Engineer: The surface to be covered is a patch of helices, strands and loops on a PqqD family protein from Halobacteriovorax.

The target sequence is: MESQLDNLYPVKKGKLAKDKDENFMLLNSEGKAYSTNSAILLIWELCSGESSVTQLCNELRANSKNNSVDLTEKVSEIIEKLNKAKLVEFKRLEH

The starting binder, a nanobody, is: QVKLQESGGGLVQPGESLTLSCAVSVRIFELFTMGWYRQAPGKQREMVASIATDGLTAYLDSVKGRFTVSRDNTKNTVKLQMNSLKPEDTAIYYCNARNSTPDGTYDYWGQGTQVTVSS

A model of the two together, with the target as the first chain:
């Protein structure tokens, strides 16, 4: 399970926008809008394609202060939701 | 990556002013509470000033009236105007970006900039 996360390199897709109430939302390539929050936006912003899911979890854990929950499960869950919404795609490792 | 870079530190005389600046490399900058912390040799790091996402500020009692924190969400910068500097203000000053959610609090720190007020 964790070794598979070492090979997944999420790349953020779509764009950041605001609704009429100034709340952030994410728009995928199909123009579909998704409501979001600070945690999802942070994870999405960090999905540059240069870090595996494992490396992203390590970065978040290293910068976490007081609310350490099992970050691997939470981060993986958020990235999967983003992928299903076409807001993240996975980059394949080339040899 | 969330990267913070401080600038504006230096050596000054008591009563003089300095402006510290922190550039933050993230598009969601306006969702971070920004802060200035300082640490003198042999002391614990202490919060000096903070500015929330809605612009609400807070200050260490000893700097109230002398220091002013501000942010520019279009330039992704936070500034600390330090007036009437005193020798006890001598420290390394760190920029902090805090993302607080129900799922966790994440802190990002700059490398710091030295402020020295001669005695």
């Amino acid at each position: 399970m964790e070794s598979q996360l070492d090979n997944l390199y999420p790349v953020k897709k779509g764009k950041l926008a605001k609704d009429k109430d100034e709340n952030f939302m994410l728009l995928n390539s199909e123009g579909k809008a998704y409501s979001t929050n600070s945690a999802i936006l942070l994870i999405w912003e960090l999905c540059s394609g240069e870090s595996s899911v494992t490396q992203l979890c390590n970065e978040l854990r290293a910068n976490s202060k007081n609310n350490s929950v099992d970050l691997t499960e939470k981060v993986s869950e958020i990235i999967e939701k983003l992928n299903k919404a076409k807001l993240v795609e996975f980059k394949r490792l080339e040899h | 990556q969330v990267k913070l870079q401080e600038s504006g530190g230096g050596l000054v005389q008591p009563g003089e002013s300095l402006t510290l600046s922190c550039a933050v490399s993230v598009r969601i900058f306006e969702l971070f509470t920004m802060g200035w912390y300082r640490q003198a040799p042999g002391k614990q790091r202490e919060m000096v000033a903070s500015i929330a996402t809605d612009g609400l500020t807070a200050y260490l009692d000893s700097v109230k009236g002398r220091f002013t924190v501000s942010r520019d969400n279009t330039k992704n910068t936070v500034k600390l105007q330090m007036n009437s500097l005193k020798p006890e203000d001598t420290a390394i000053y760190y920029c902090n970006a805090r993302n607080s959610t129900p799922d966790g609090t994440y802190d990002y720190w700059g490398q710091g900039t030295q402020v020295t007020v001669s005695s």

Analyst: Every structure and binding outcome here is a prediction from modelled complexes, not a measurement. Numbering is sequential along each chain, with no antibody scheme.

Engineer: Is there any binding benefit from Glu30Asp/Phe32Tyr/Tyr106Arg/Tyr108Gly, in the binder's CDR1 and CDR3 loops? The start has no reliable placement, so the old contacts are unknown.

Analyst: None; the set is a predicted liability. Placement remains uncertain, leaving no contacts to explain why.

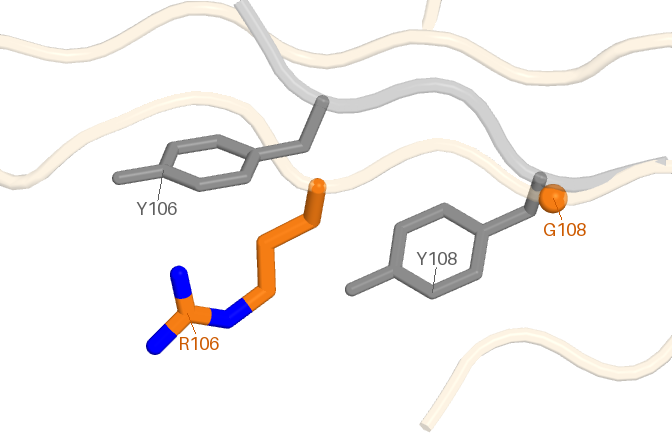
Tyr106Arg/Tyr108Gly is shown with the old binder overlaid on the new pose, old side chains gray and new ones orange, and no target residue (blue in close-ups) near enough to draw. Here and below, any dashes link polar atoms that lie close in one sampled model; a bond that most other predictions lack is treated as absent in the text.

Engineer: Does Glu30Asn alone, at a CDR1 position with no known partner, hold the target more tightly?

Analyst: Seemingly not; its predicted grip loosens. Without a dependable pose, the cause is unclear.

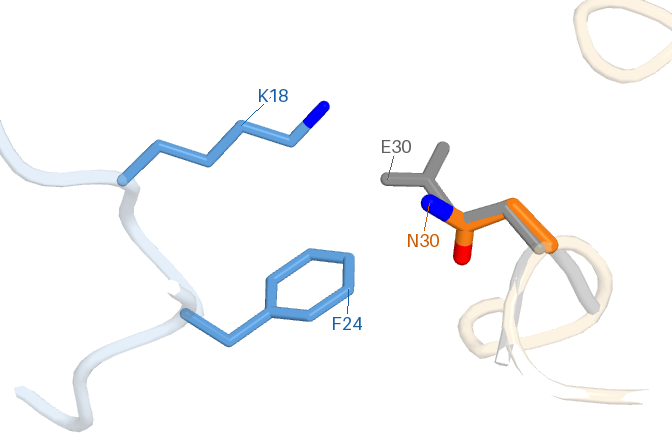
Glu30Asn appears with target Lys18 and Phe24.

Engineer: Does Arg27Tyr/Asp103Pro/Gly104Pro/Tyr106Ala, again in CDR1 and CDR3 with unknown contacts, reduce affinity?

Analyst: Yes, it reduces predicted affinity, with no trustworthy interface to interpret. The start remains the baseline.

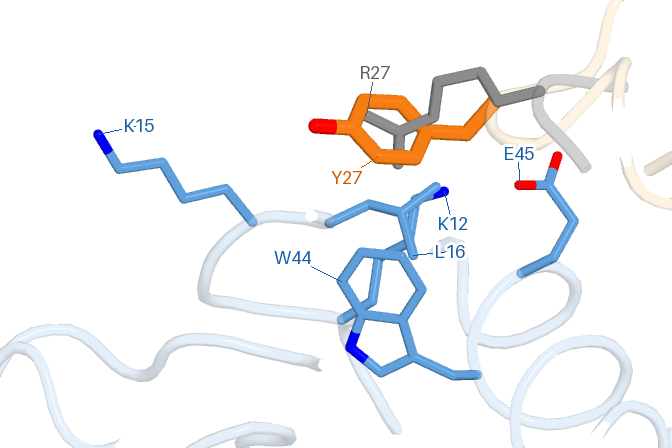
Arg27Tyr appears with target Lys12, Leu16, Trp44 and Glu45.

Engineer: Can you tell me whether Tyr106Phe/Asp107Glu improves or worsens binding? Neither CDR3 residue has an established partner.

Analyst: It improves predicted binding and becomes the baseline. Phe106 nestles among target Leu42, Leu60, Ser64 and Leu71. Glu107 pairs its backbone with target Asn63 and forms a salt bridge with Lys65. Dropping the hydroxyl probably suits those leucines, and the longer acid may reach the lysine better, but neither change is isolated.

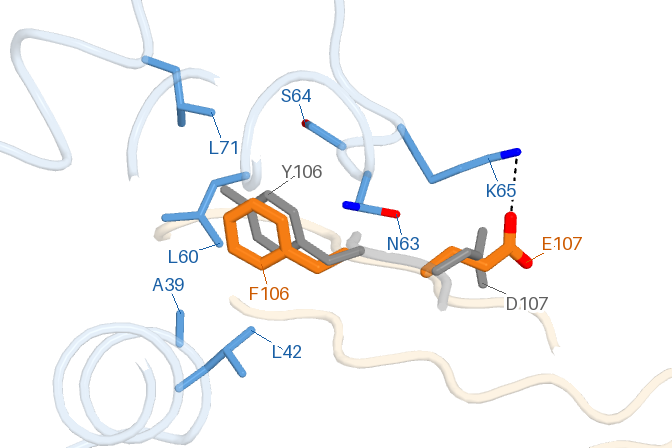
Tyr106Phe/Asp107Glu appears with target Leu42, Leu60, Asn63, Lys65 and Leu71.

Engineer: Any benefit from Thr105Val? This CDR3 threonine lies against target Lys65, their backbones hydrogen-bonded.

Analyst: Yes, a large predicted benefit, and it is carried forward. Val105 keeps those contacts, adds a backbone hydrogen bond to target Ser64 and touches Asn66. Binder Phe106 gains target Ala39, while binder Arg27 leaves target Glu45 and Lys12. Replacing a hydroxyl with a methyl keeps the branched shape and may seat the paired backbones better.

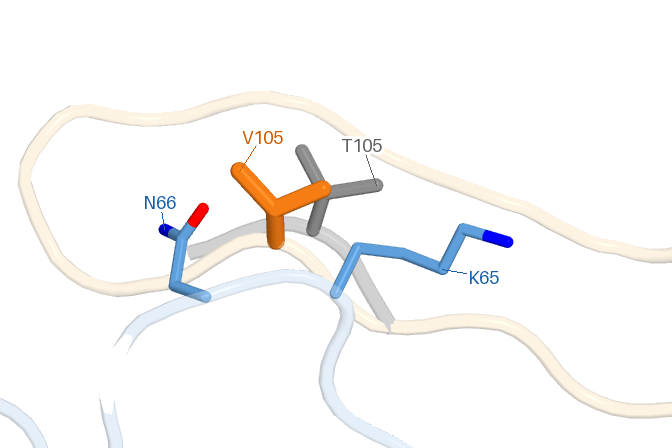
Thr105Val appears with target Lys65 and Asn66.

Engineer: Does the Glu30Leu/Glu107Gln design hold on more tightly? Glu30 forms a salt bridge with target Lys18 and rests on Phe24; Glu107 engages target Lys65 and Asn63.

Analyst: Seemingly not; its predicted grip loosens sharply, and the pose becomes uncertain. Removing both salt bridges is a plausible cause, though the changes cannot be separated.

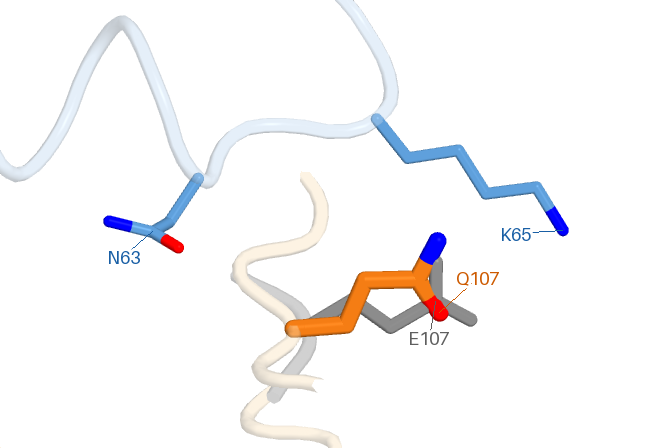
Glu107Gln appears with target Asn63 and Lys65.

Engineer: Does Ile28Tyr/Val105Trp reduce affinity? Ile28 in CDR1 touches target Leu41 and Leu42, and Val105 runs along target Ser64 to Asn66.

Analyst: Yes, predicted affinity falls greatly, and no reliable placement survives. Either aromatic ring may be too bulky for its site.

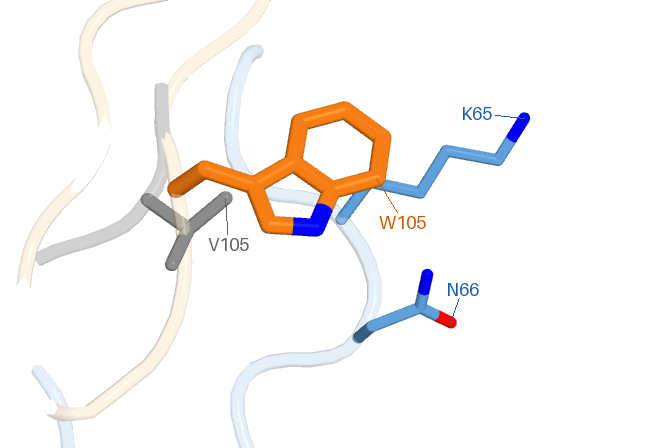
Val105Trp appears with target Lys65 and Asn66.

Engineer: Does Phe32Leu improve or worsen binding? The CDR1 ring leans on target Ser38.

Analyst: It worsens predicted binding. Leu32 finds no lasting partner, perhaps because it lacks the ring's reach. Binder Arg27 regains its salt bridge with target Glu45, but also approaches the like-charged Lys12.

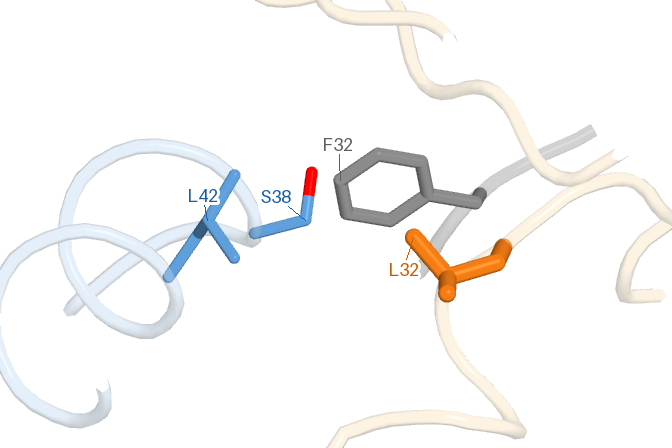
Phe32Leu appears with target Ser38 and Leu42.

Engineer: Any benefit from Ile28Val, at the contact with target Leu41 and Leu42?

Analyst: Yes, a predicted benefit, making this the baseline. Val28 keeps both leucines and adds target Ser38, while binder Arg27 meets target Leu16. The smaller side chain may let CDR1 settle closer in this design.

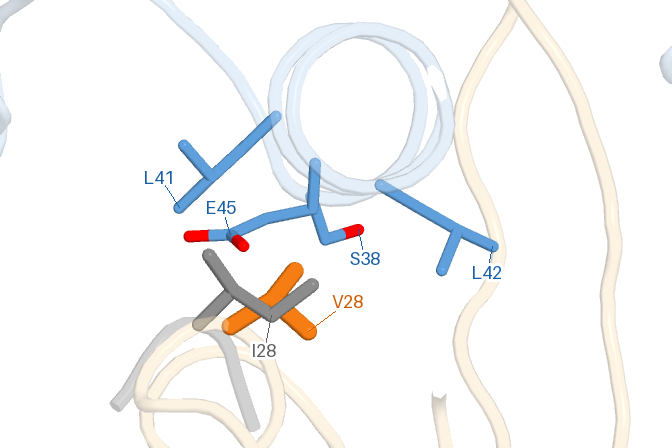
Ile28Val appears with target Ser38, Leu41, Leu42 and Glu45.

Engineer: Does Ser100Arg tighten the hold? This CDR3 serine has no consistent target contact.

Analyst: Seemingly not; the modelled grip loosens greatly. Arg100 only grazes target Ser38. Binder Arg27 trades target Leu16 for a backbone hydrogen bond to Glu45, and binder Val28 and Phe32 lose target Leu42 and Ser38, respectively. Accommodating arginine here may displace CDR1.

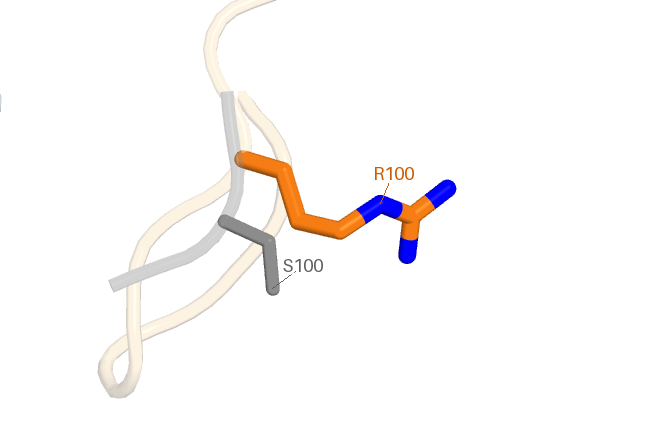
Ser100Arg appears with no target residue close enough to draw.

Engineer: Does Val28Ile/Asn99Leu/Ser100Arg/Gly104Phe reduce affinity? Val28 touches target Ser38, Leu41 and Leu42. In CDR3, Asn99 hydrogen-bonds to target Ser38, Ser100 has no regular partner, and Gly104 brushes target Ala39.

Analyst: No, it raises predicted affinity, and all four changes enter the baseline. On the target, Ile28 contacts Phe24, Leu41 and Leu42; Leu99 contacts Ser38 and Leu42; Arg100 makes a backbone hydrogen bond to Ser38; and Phe104 covers Val69, Leu71 and Lys74. Binder Arg27 recovers its salt bridge with target Glu45, though binder Phe32 leaves Ser38. Extra nonpolar burial may explain the gain, but no single change earns the credit. Arg100, harmful alone, apparently depends on its neighbours.

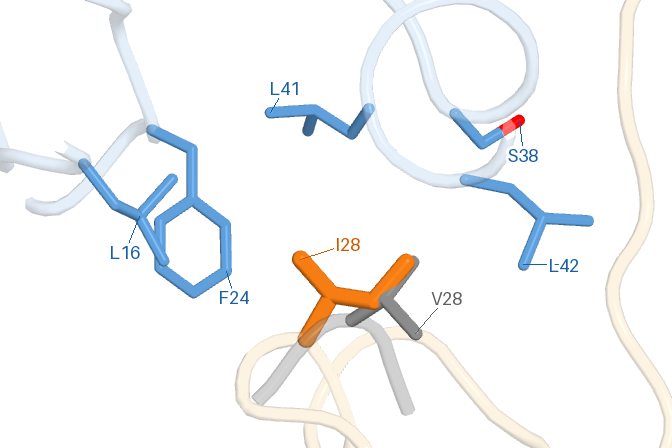
Val28Ile appears with target Phe24, Ser38, Leu41 and Leu42.

Engineer: Does Asp103Ser improve or worsen binding? The CDR3 aspartate has a salt bridge with target Lys74 and a backbone hydrogen bond to Asn66.

Analyst: Neither; it looks neutral in the prediction, so the baseline stays. Ser103 keeps the backbone bond and hydrogen-bonds to Lys74, which may compensate for the lost charge pair.

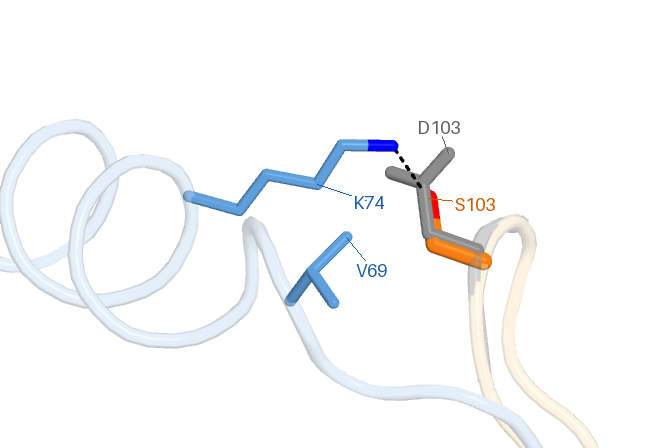
Asp103Ser appears with target Val69 and Lys74.

Engineer: Any benefit from Ile28Tyr/Arg98Lys? Ile28 sits on target Phe24, Leu41 and Leu42, while Arg98 in CDR3 is near the like-charged target Lys65.

Analyst: None; it is a predicted liability. Tyr28 keeps those partners and adds target Glu45, and Lys98 rests against Lys65. Binder Arg27 loses its backbone bond to Glu45, possibly crowded by the tyrosine, although Lys98 could also contribute to the decline.

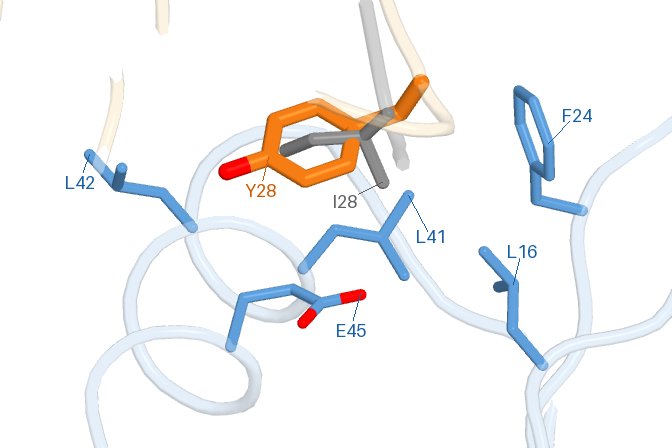
Ile28Tyr appears with target Phe24, Leu41, Leu42 and Glu45.

Engineer: Does the Arg100Ile design hold on more tightly? Arg100 has that backbone bond to target Ser38.

Analyst: Seemingly not; its predicted grip loosens. Ile100 scarcely reaches Ser38. Binder Phe104 gains target Ala39, but binder Pro102 leaves target Asn37, and binder Asp103 and Val105 lose backbone bonds to target Asn66. Branching near the backbone may reshape CDR3.

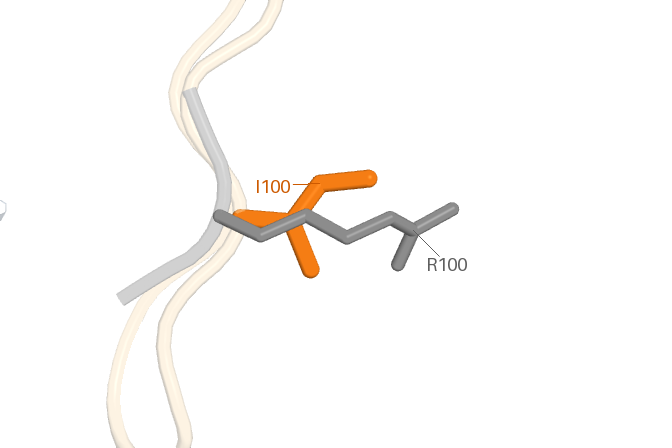
Arg100Ile appears with no target residue close enough to draw.

Engineer: Does Glu30Gln reduce affinity? The glutamate pairs with target Lys18 and lies on Phe24.

Analyst: No, it leaves predicted affinity about as it is, and the baseline stands. Gln30 stays on Phe24 and hydrogen-bonds to target Lys18 and the Glu22 backbone, plausibly making up for the salt bridge.

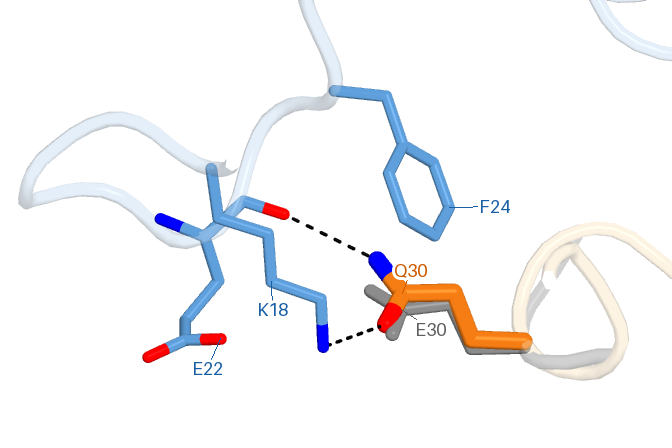
Glu30Gln appears with target Lys18, Glu22 and Phe24.

Engineer: Does Glu30Arg/Ala58Ser improve or worsen binding? It replaces the same glutamate and a CDR2 alanine with no stable target contact.

Analyst: Neither; predicted binding is similar, and the baseline is unchanged. Arg30 sits near the positive target Lys18, yet keeps Phe24 and bonds to the Glu22 backbone. Ser58 finds no steady partner. Negative charge at binder position 30 seems dispensable here.

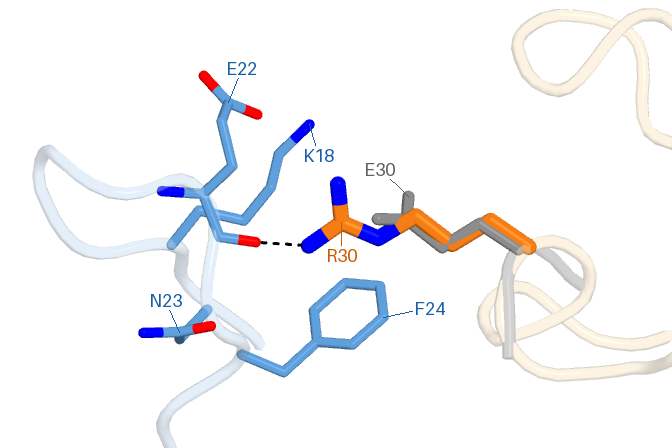
Glu30Arg appears with target Lys18, Glu22 and Phe24.

Engineer: Any benefit from Asp103Asn/Tyr108Gln in CDR3? Asp103 engages target Lys74 and Asn66, and Tyr108 rests on target Asn63.

Analyst: None; the pair is a predicted liability. Asn103 still touches Lys74 but loses the salt bridge and backbone bond, while Gln108 only skims Asn63. Binder Phe104 shifts from Lys74 toward target Leu42 and Ser64, and binder Val105 loses its packing against target Lys65 and its bond to Asn66. Either change may unsettle the loop.

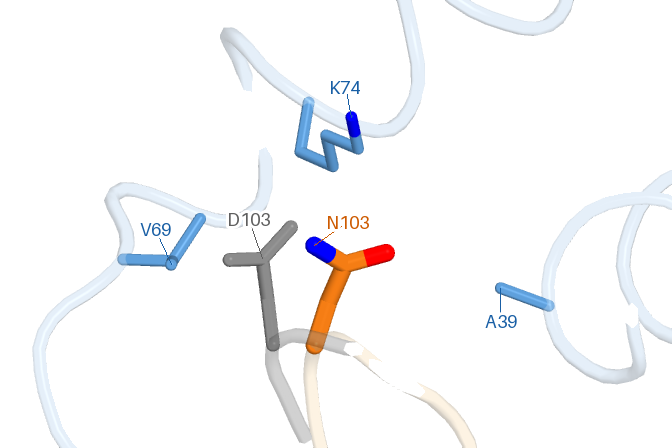
Asp103Asn appears with target Ala39, Val69 and Lys74.

Engineer: Which design comes out best overall?

Analyst: The one carrying Asn99Leu/Ser100Arg/Gly104Phe/Thr105Val/Tyr106Phe/Asp107Glu, with position 28 back at isoleucine. Its predicted binding is far better than the start's, and its interface is confidently modelled.

Its sequence is: QVKLQESGGGLVQPGESLTLSCAVSVRIFELFTMGWYRQAPGKQREMVASIATDGLTAYLDSVKGRFTVSRDNTKNTVKLQMNSLKPEDTAIYYCNARLRTPDFVFEYWGQGTQVTVSS

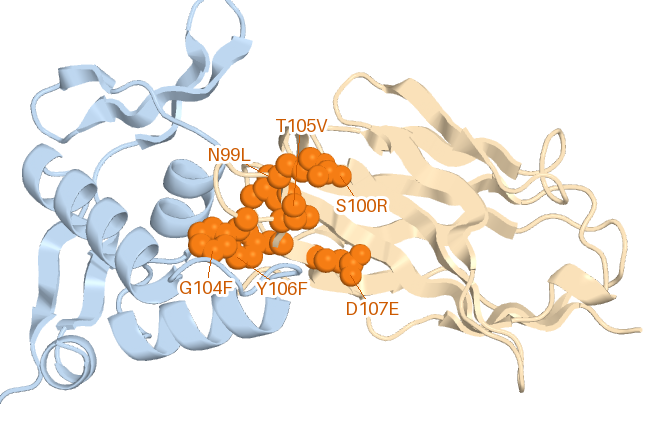
The whole complex shows the target in pale blue and the binder in pale orange, with side chains that differ from the start as orange spheres.

Engineer: What does this target want from a binder?

Analyst: The predictions favor nonpolar CDR3 side chains: Leu99, Phe104 and Phe106 spread over target Leu42, Leu60, Val69 and Leu71. They also favor backbone pairing along target Asn63 to Asn66, with valine at binder position 105 giving the clearest single gain. Beside these, binder Glu107 complements target Lys65, and either aspartate or serine at binder position 103 serves target Lys74.

In CDR1, they favor a compact aliphatic residue at position 28 against target Leu41 and Leu42. Binder position 30 accepts glutamate, glutamine or arginine, all long polar side chains that lie on target Phe24.

They disfavor binder designs with tyrosine at 28, tryptophan at 105 or glutamine at 107 or 108, though each appears only alongside other changes. Leucine at 32 and isoleucine at 100 each weaken predicted binding, and arginine at 100 fares well only with its accompanying changes.